# Designing a minibinder for a Providencia Hcp protein

The target is an Hcp family type VI secretion system effector from Providencia.

Target sequence: MSNIIYLKLTGERQGLISRGCGTEDSIGNKFQLNHQDEIFITQYSESTSRMQNMTHHPIDFIKMIDKSTPLLLVANSNNEKLQLELSIYKTTTNGTMEKYLVVKINEAYIINRNVRIPHSINSNDMQPEESFSIIYRDITYNHITAGTSGYSISEQNI

Starting binder: SERERKQRILEDILRRYMADSPEARVVLYPDGSVSFLFPGLGADAAERAGREILREYREFLRRN

Predicted structure:
Amino acid sequence: MSNIIYLKLTGERQGLISRGCGTEDSIGNKFQLNHQDEIFITQYSESTSRMQNMTHHPIDFIKMIDKSTPLLLVANSNNEKLQLELSIYKTTTNGTMEKYLVVKINEAYIINRNVRIPHSINSNDMQPEESFSIIYRDITYNHITAGTSGYSISEQNI
Amino acid sequence: SERERKQRILEDILRRYMADSPEARVVLYPDGSVSFLFPGLGADAAERAGREILREYREFLRRN
Repeated sequence: MSNIIYLKLTGERQGLISRGCGTEDSIGNKFQLNHQDEIFITQYSESTSRMQNMTHHPIDFIKMIDKSTPLLLVANSNNEKLQLELSIYKTTTNGTMEKYLVVKINEAYIINRNVRIPHSINSNDMQPEESFSIIYRDITYNHITAGTSGYSISEQNI
Repeated sequence: SERERKQRILEDILRRYMADSPEARVVLYPDGSVSFLFPGLGADAAERAGREILREYREFLRRN
């Protein structure tokens, strides 16, 4: 089973940063007609831990190079407040996508950003990637199929 | 303890907002962080409920 992740990303200053990111002009042959204003996320990693207190660790993303790449540079340099909504799909056996998980993240800020263009001669099968990490104030998970939701707000990530 | 008092305040507010959902839960952590479980709510509704409950909780604490 493969999972497909789309991100709607909104910045307080720049507006809809994910606008046009899923278009052919942005990502070439990977575009999808129903997700043109969303970022293709290739990896999402979120972690919380609890001893006495709940720790909301920075969230890590890996994505394709797309129209958002220069906007993320500006958002990082300006410490821009962000809102994120992730839609996570599983691919059915007949090739359709079923959304089963939604993640909403509010009052987020980029703390680290990296762009990697692989060695053009020695690593020609590797894809260009952009990664970024965020801290955030609150997070919501909704498992659509199971009908469950959790909301958590962090005192320490302000 | 004061945290136990604050936890009970949060639970009382939760029960009012989620009267039809006895499985809804809230946890207050020692550093002031809060987590909610909202069975049956979608993402937007869960976010709104959590923020509204916390707004009322913070206002109650400010006045009392």

All structures and binding effects here come from computation, not from measurement.

## The binder's strands

What happens with Ser35Tyr, in the binder's second strand?

Result: It is predicted to destabilize the complex severely. Ser35 rests against target Ser152 and hydrogen-bonds to it, whereas the tyrosine variant has no reliable placement on the target. The ring may be too large for this spot.

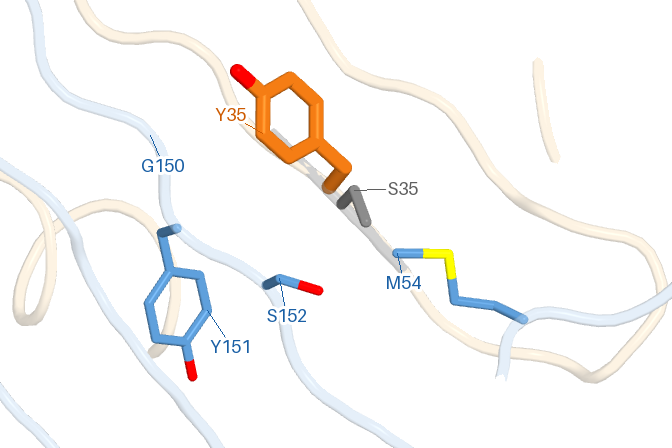
Ser35Tyr near target Tyr151 and Ser152, with the old side chain gray, the new one orange and target residues blue. The close-ups each come from a single predicted structure, whose polar contacts are dashed; the description keeps to bonds found in a majority of the models.

How does Tyr29Leu fare in the first strand?

Result: This design is a poorer predicted binder, so Tyr29 stays. Both side chains touch target Arg50 and Met54, leaving no lost partner to explain the drop. A flat aromatic ring may cover them better.

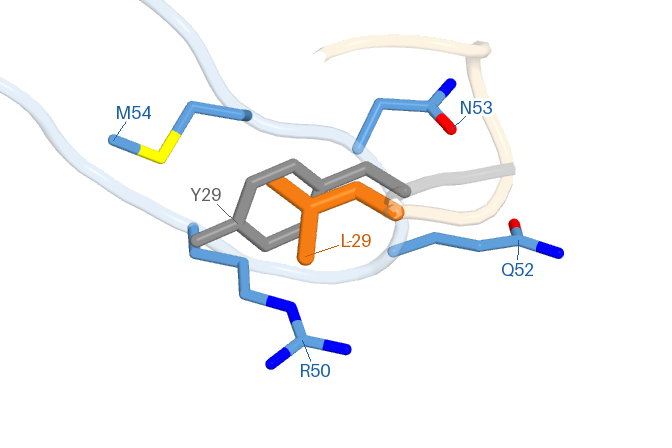
Tyr29Leu beside target Arg50 and Met54.

What about Val34Trp, in the second strand?

Result: The mutation is expected to hurt badly. Val34 forms a backbone hydrogen bond with target Ile153, part of the pairing between binder and target strands. With tryptophan, no dependable bound structure emerges, perhaps because its rigid double ring crowds that pairing.

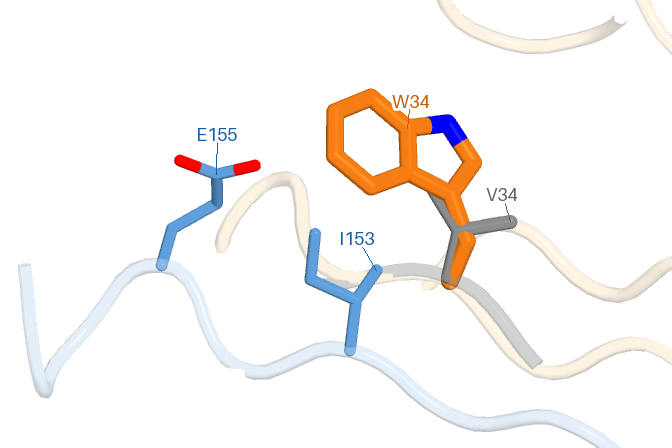
Val34Trp near target Ile153 and Glu155.

## The second helix

What do Ala43Ile and Arg51Lys do together?

Result: The pair is predicted to stabilize the complex, and both mutations enter the working design. Ala43 touches target Val102 and Lys104; isoleucine keeps these and reaches Val103, Thr140, Tyr141 and Asn142 too. Position 51 trades a salt bridge with target Asp138 for contact with Tyr151, and binder Glu47 now lies against target Lys104. Fuller nonpolar packing is a plausible benefit, but neither mutation can be credited alone.

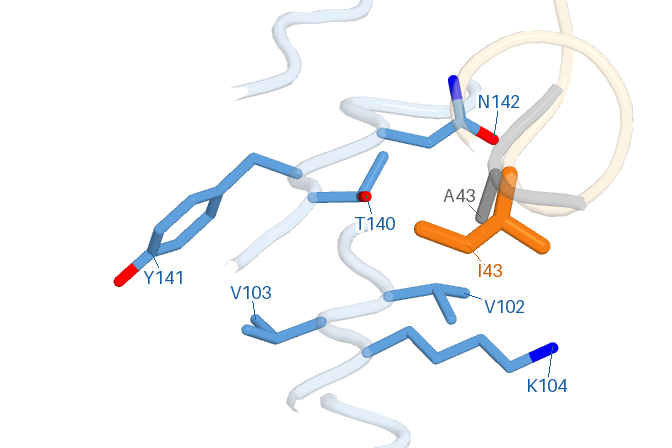
Ala43Ile among target Val102, Val103, Lys104, Thr140, Tyr141 and Asn142.

How does the same helix take Ala46Val with Arg58Asn?

Result: The design is a much poorer predicted binder, with no trustworthy docked arrangement. Ala46 only grazes target Thr140, Ser149 and Tyr151. Arg58 forms a salt bridge with target Glu155, though it also sits near the like-charged Arg137. Crowding at 46, loss of the bridge, or both could be responsible.

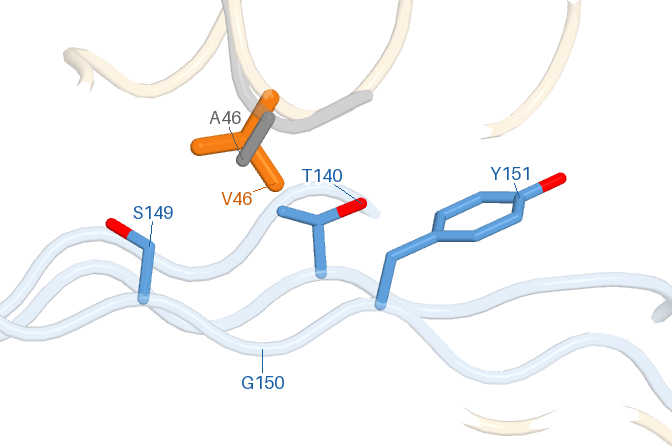
Ala46Val facing target Thr140, Ser149 and Tyr151.

## The loops around the second strand

What follows from Leu41Glu?

Result: It is expected to hurt, and the working design keeps leucine. The backbone hydrogen bond to target Ser149 survives, and another forms to Asn142. These contacts do not explain the decline, though replacing a nonpolar side chain with a charged one may carry a cost here.

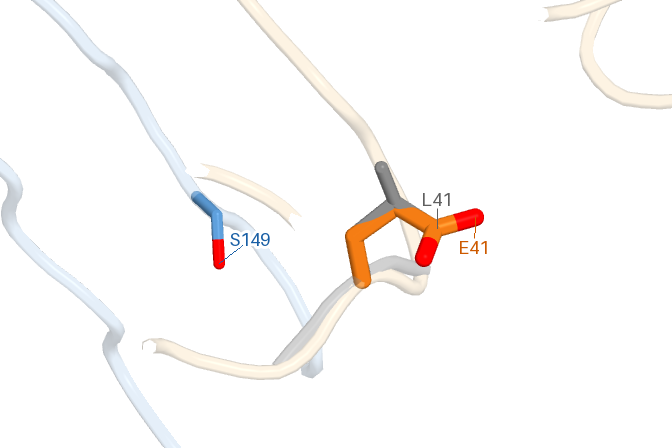
Leu41Glu next to target Ser149.

Does Pro30Lys make a difference?

Result: Predicted binding is about the same, and Pro30 stays. Proline touches target Gln52 and Asn53, while lysine touches only Gln52. The Asn53 contact seems dispensable at this position.

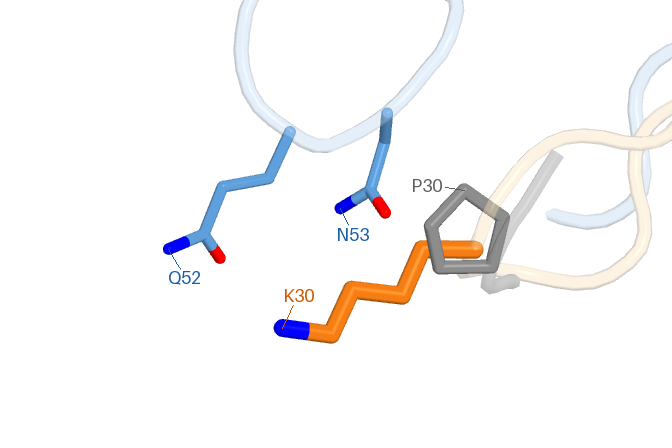
Pro30Lys beside target Gln52 and Asn53.

And its neighbor, Asp31Asn?

Result: The mutation is expected to be neutral and is not kept. Both residues touch target Asn53 and make a backbone hydrogen bond to it. Asparagine exchanges a hydrogen bond to target Gln156 for one to the Met54 backbone, and binder Ser33 gains contact with that methionine. The negative charge appears unnecessary.

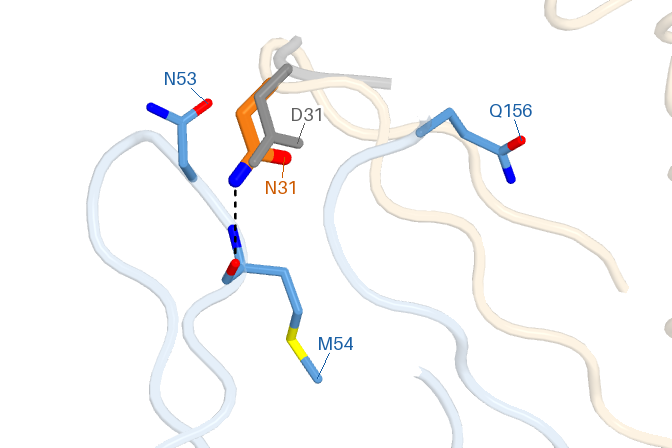
Asp31Asn with target Asn53, Met54 and Gln156.

What if Asp31Asn comes with Gly32Glu, at the start of the second strand?

Result: The predicted stability of the complex again hardly moves, and neither mutation is adopted. Asn31 and Ser33 behave as before. Glu32 rests against target Glu155, which glycine only brushes, but two acidic side chains may offer each other little.

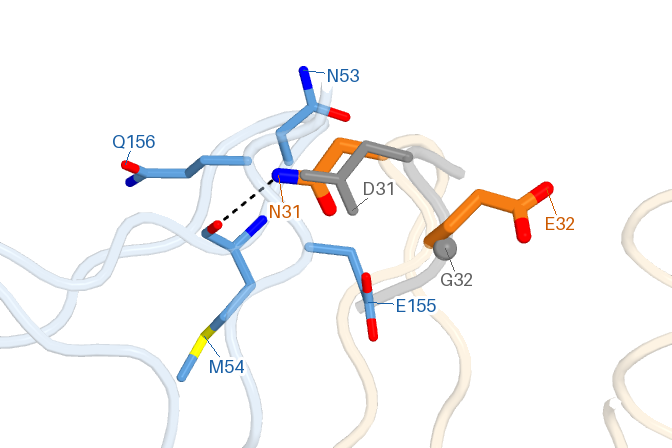
Asp31Asn and Gly32Glu near target Asn53, Met54, Glu155 and Gln156.

## Where helix and strand meet the target's sheet

What does Ile43Val do in the second helix?

Result: It makes an equally good predicted binder, or nearly so, and Ile43 remains. Valine holds on to target Val102, Thr140 and Asn142 but gives up Val103, Lys104 and Tyr141. Binder Lys51 also loses touch with target Tyr151. Evidently the model does not need isoleucine's full reach.

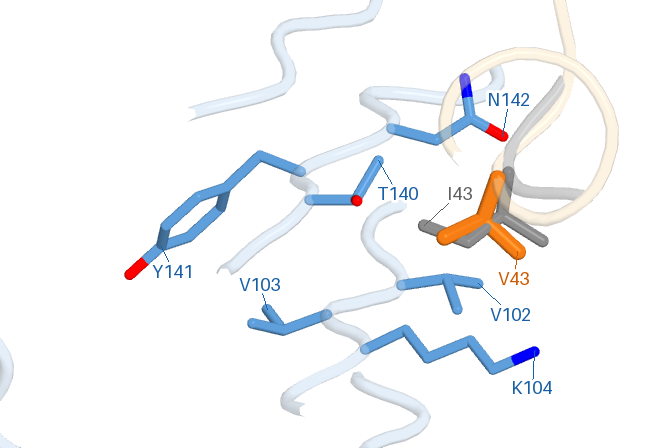
Ile43Val among target Val102, Val103, Lys104, Thr140, Tyr141 and Asn142.

How does Val34Ile compare in the second strand?

Result: It is expected neither to help nor to hurt, so it is set aside. The backbone bond to target Ile153 persists, and the side chain reaches Ile158. Binder Ser33 and Leu54 pick up target Met54 and Tyr151, respectively, and binder Glu47 no longer sits close to the like-charged target Asp138. These attractive-looking shifts bring no net predicted gain.

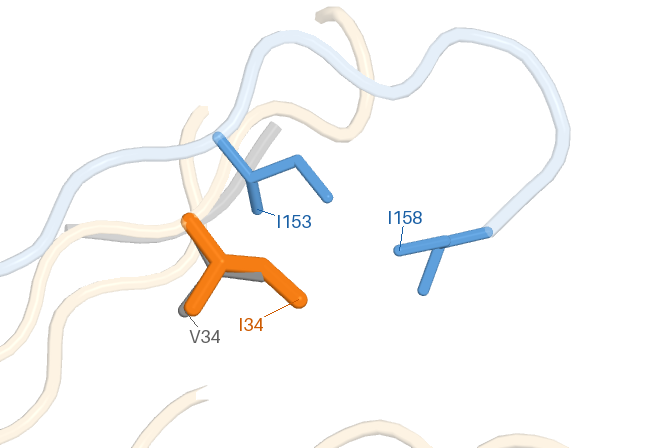
Val34Ile near target Ile153 and Ile158.

What comes of combining Phe36Lys and Leu41Pro?

Result: Together they are predicted to destabilize the complex greatly, leaving the binder's position uncertain. Phe36 pairs with target Tyr151 through the backbone and also lies against it, while Leu41 makes a backbone hydrogen bond to target Ser149. Lysine replaces an aromatic ring with a charge, and proline restricts the loop and lacks a backbone NH. Either could do the damage.

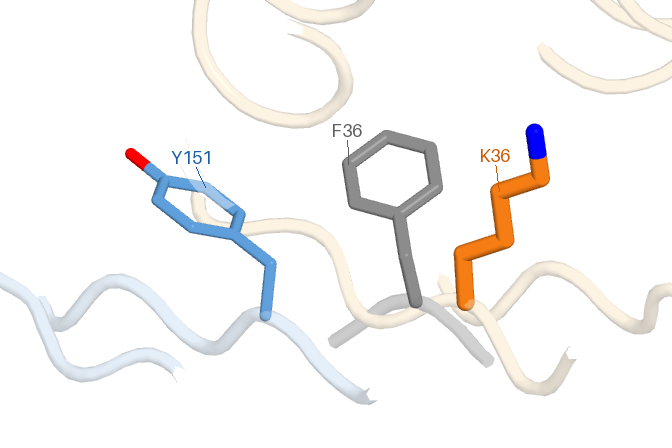
Phe36Lys beside target Tyr151, with the variant overlaid on the working design's pose.

What about Val34Met?

Result: This one is expected to help, and Met34 joins the working design. The backbone bond to target Ile153 is unchanged, and no new contact accounts for the gain. Methionine's flexible, unbranched chain may settle in better than branched valine and isoleucine or bulky tryptophan.

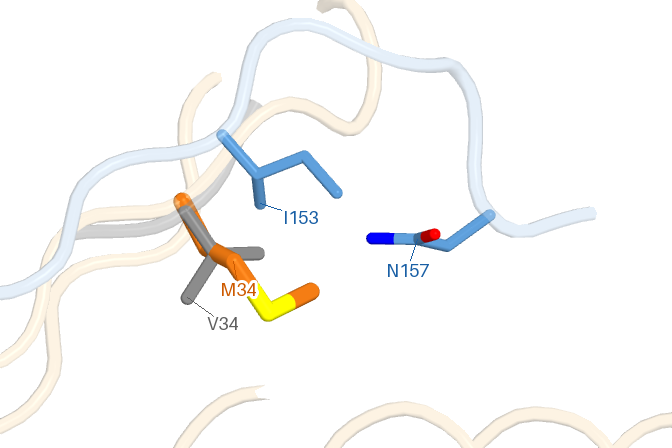
Val34Met near target Ile153 and Asn157.

## The paired strand and its surroundings

Does Ala19Pro, in a binder loop, have an effect?

Result: Predicted binding is essentially unchanged, and Ala19 stays. Neither residue makes lasting contact with the target, and the loop seems to accept proline's stiffness.

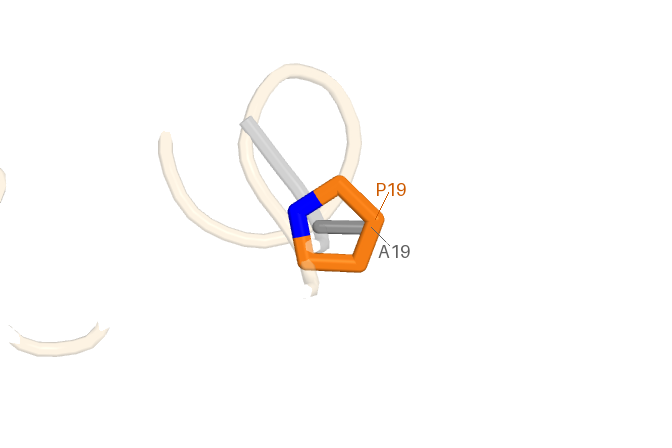
Ala19Pro, with no target residue close enough to draw.

How does Ala46Arg fare in the second helix?

Result: It is expected to hurt a great deal and is dropped. Alanine sits lightly against target Thr140, Ser149 and Tyr151, but with arginine the model finds no convincing complex. Alongside the design containing Val46, this suggests that alanine's faint contacts reflect a tight gap with little room to grow.

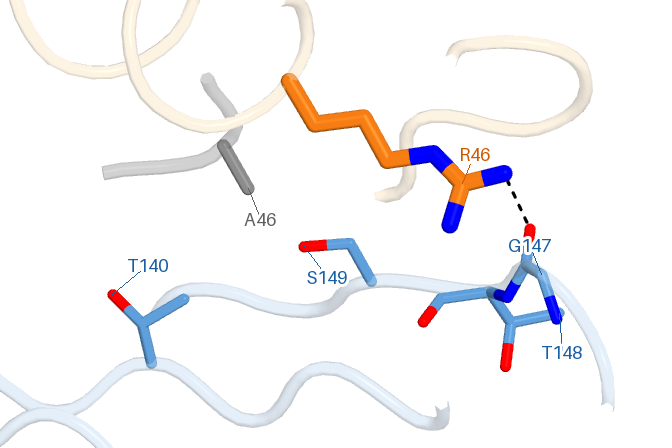
Ala46Arg near target Thr140, Gly147, Thr148 and Ser149.

What does Lys6Met change in the first helix?

Result: The complex is predicted to be about as stable as before, so Lys6 is retained. Neither side chain steadily engages the target, which probably explains why removing the charge matters so little.

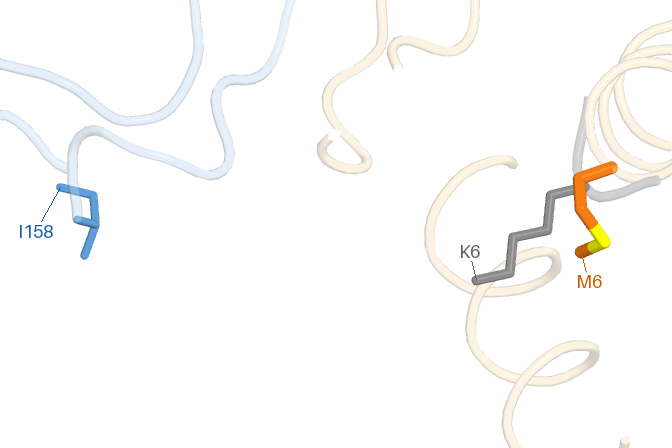
Lys6Met, with target Ile158 nearby.

And Leu61Ile, toward the end of the second helix?

Result: The swap is expected to be neutral and is not carried forward. The two residues are similarly nonpolar, and neither holds a persistent contact with the target.

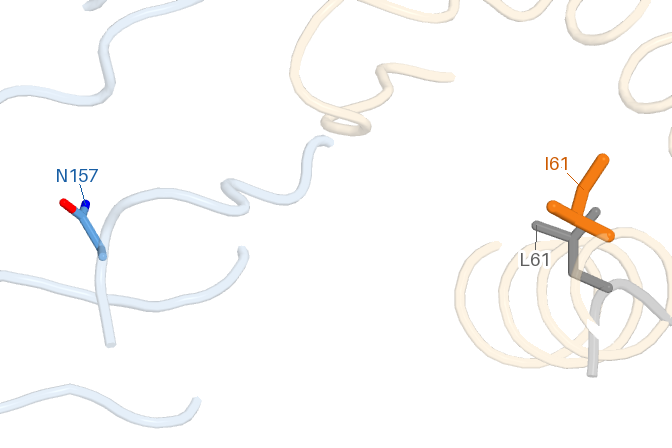
Leu61Ile, with target Asn157 nearby.

What happens with Ser35Thr in the second strand?

Result: The design is a better predicted binder and becomes the working design. At this stage Ser35 offers only its hydrogen bond to target Ser152; threonine keeps the bond and also nestles against that residue. Elsewhere, binder Pro30 loses contact with target Asn53, and binder Arg3 comes near the like-charged target Arg50. Threonine's strand preference and extra methyl group may supply a snug fit without tyrosine's bulk.

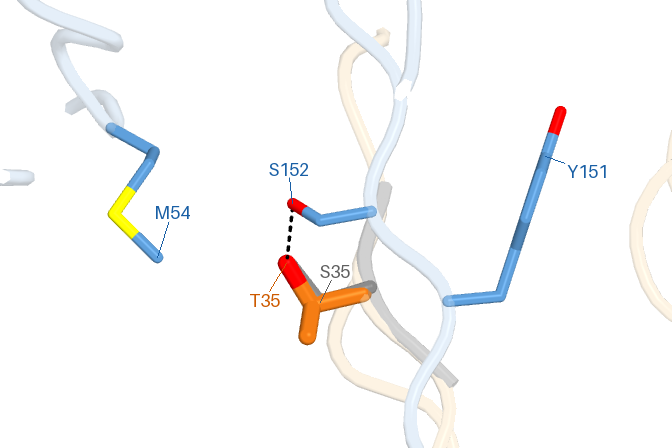
Ser35Thr with target Met54, Tyr151 and Ser152.

## What this target wants

The best design carries Val34Met, Ser35Thr, Ala43Ile and Arg51Lys. It is a far better predicted binder than the starting sequence, with a confidently modelled interface.

Final binder: SERERKQRILEDILRRYMADSPEARVVLYPDGSMTFLFPGLGIDAAERAGKEILREYREFLRRN

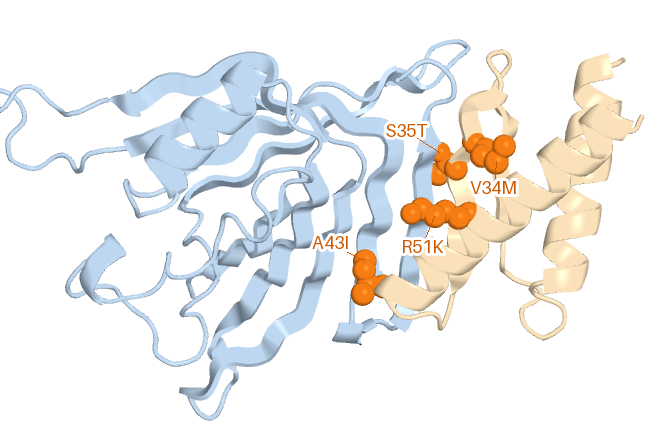
The final complex, with the target pale blue, the binder pale orange and the mutated side chains as orange spheres.

The predictions favor a binder that extends the target's sheet, with the backbones of binder Met34, Phe36, Phe38 and Gly40 bonded to target Ile153, Tyr151, Ser149 and Gly147. Along this stretch they prefer a flexible nonpolar side chain at 34 and a small hydroxyl-bearing one, especially threonine, at 35. Binder Phe36 and Phe38 both lie against target Tyr151. In the neighboring strand and loop, tyrosine is favored over leucine at 29, and leucine over glutamate at 41.

On the second helix, the favored combination is isoleucine or valine at 43, facing target Val102 and Thr140, with lysine at 51 and a small alanine at 46. Binder Asp44 and Glu47 form modelled salt bridges with target Lys104, as binder Arg58 does with target Glu155, although their individual worth is untested.

The predictions argue against large rings at 34 or 35, arginine at 46, and the pairs Ala46Val with Arg58Asn and Phe36Lys with Leu41Pro. The mutations tried at binder positions 6, 19, 30, 31, 32 and 61 make little difference. Added contacts alone are a poor guide here, and the designs that fare best preserve the strand pairing while making modest changes around it.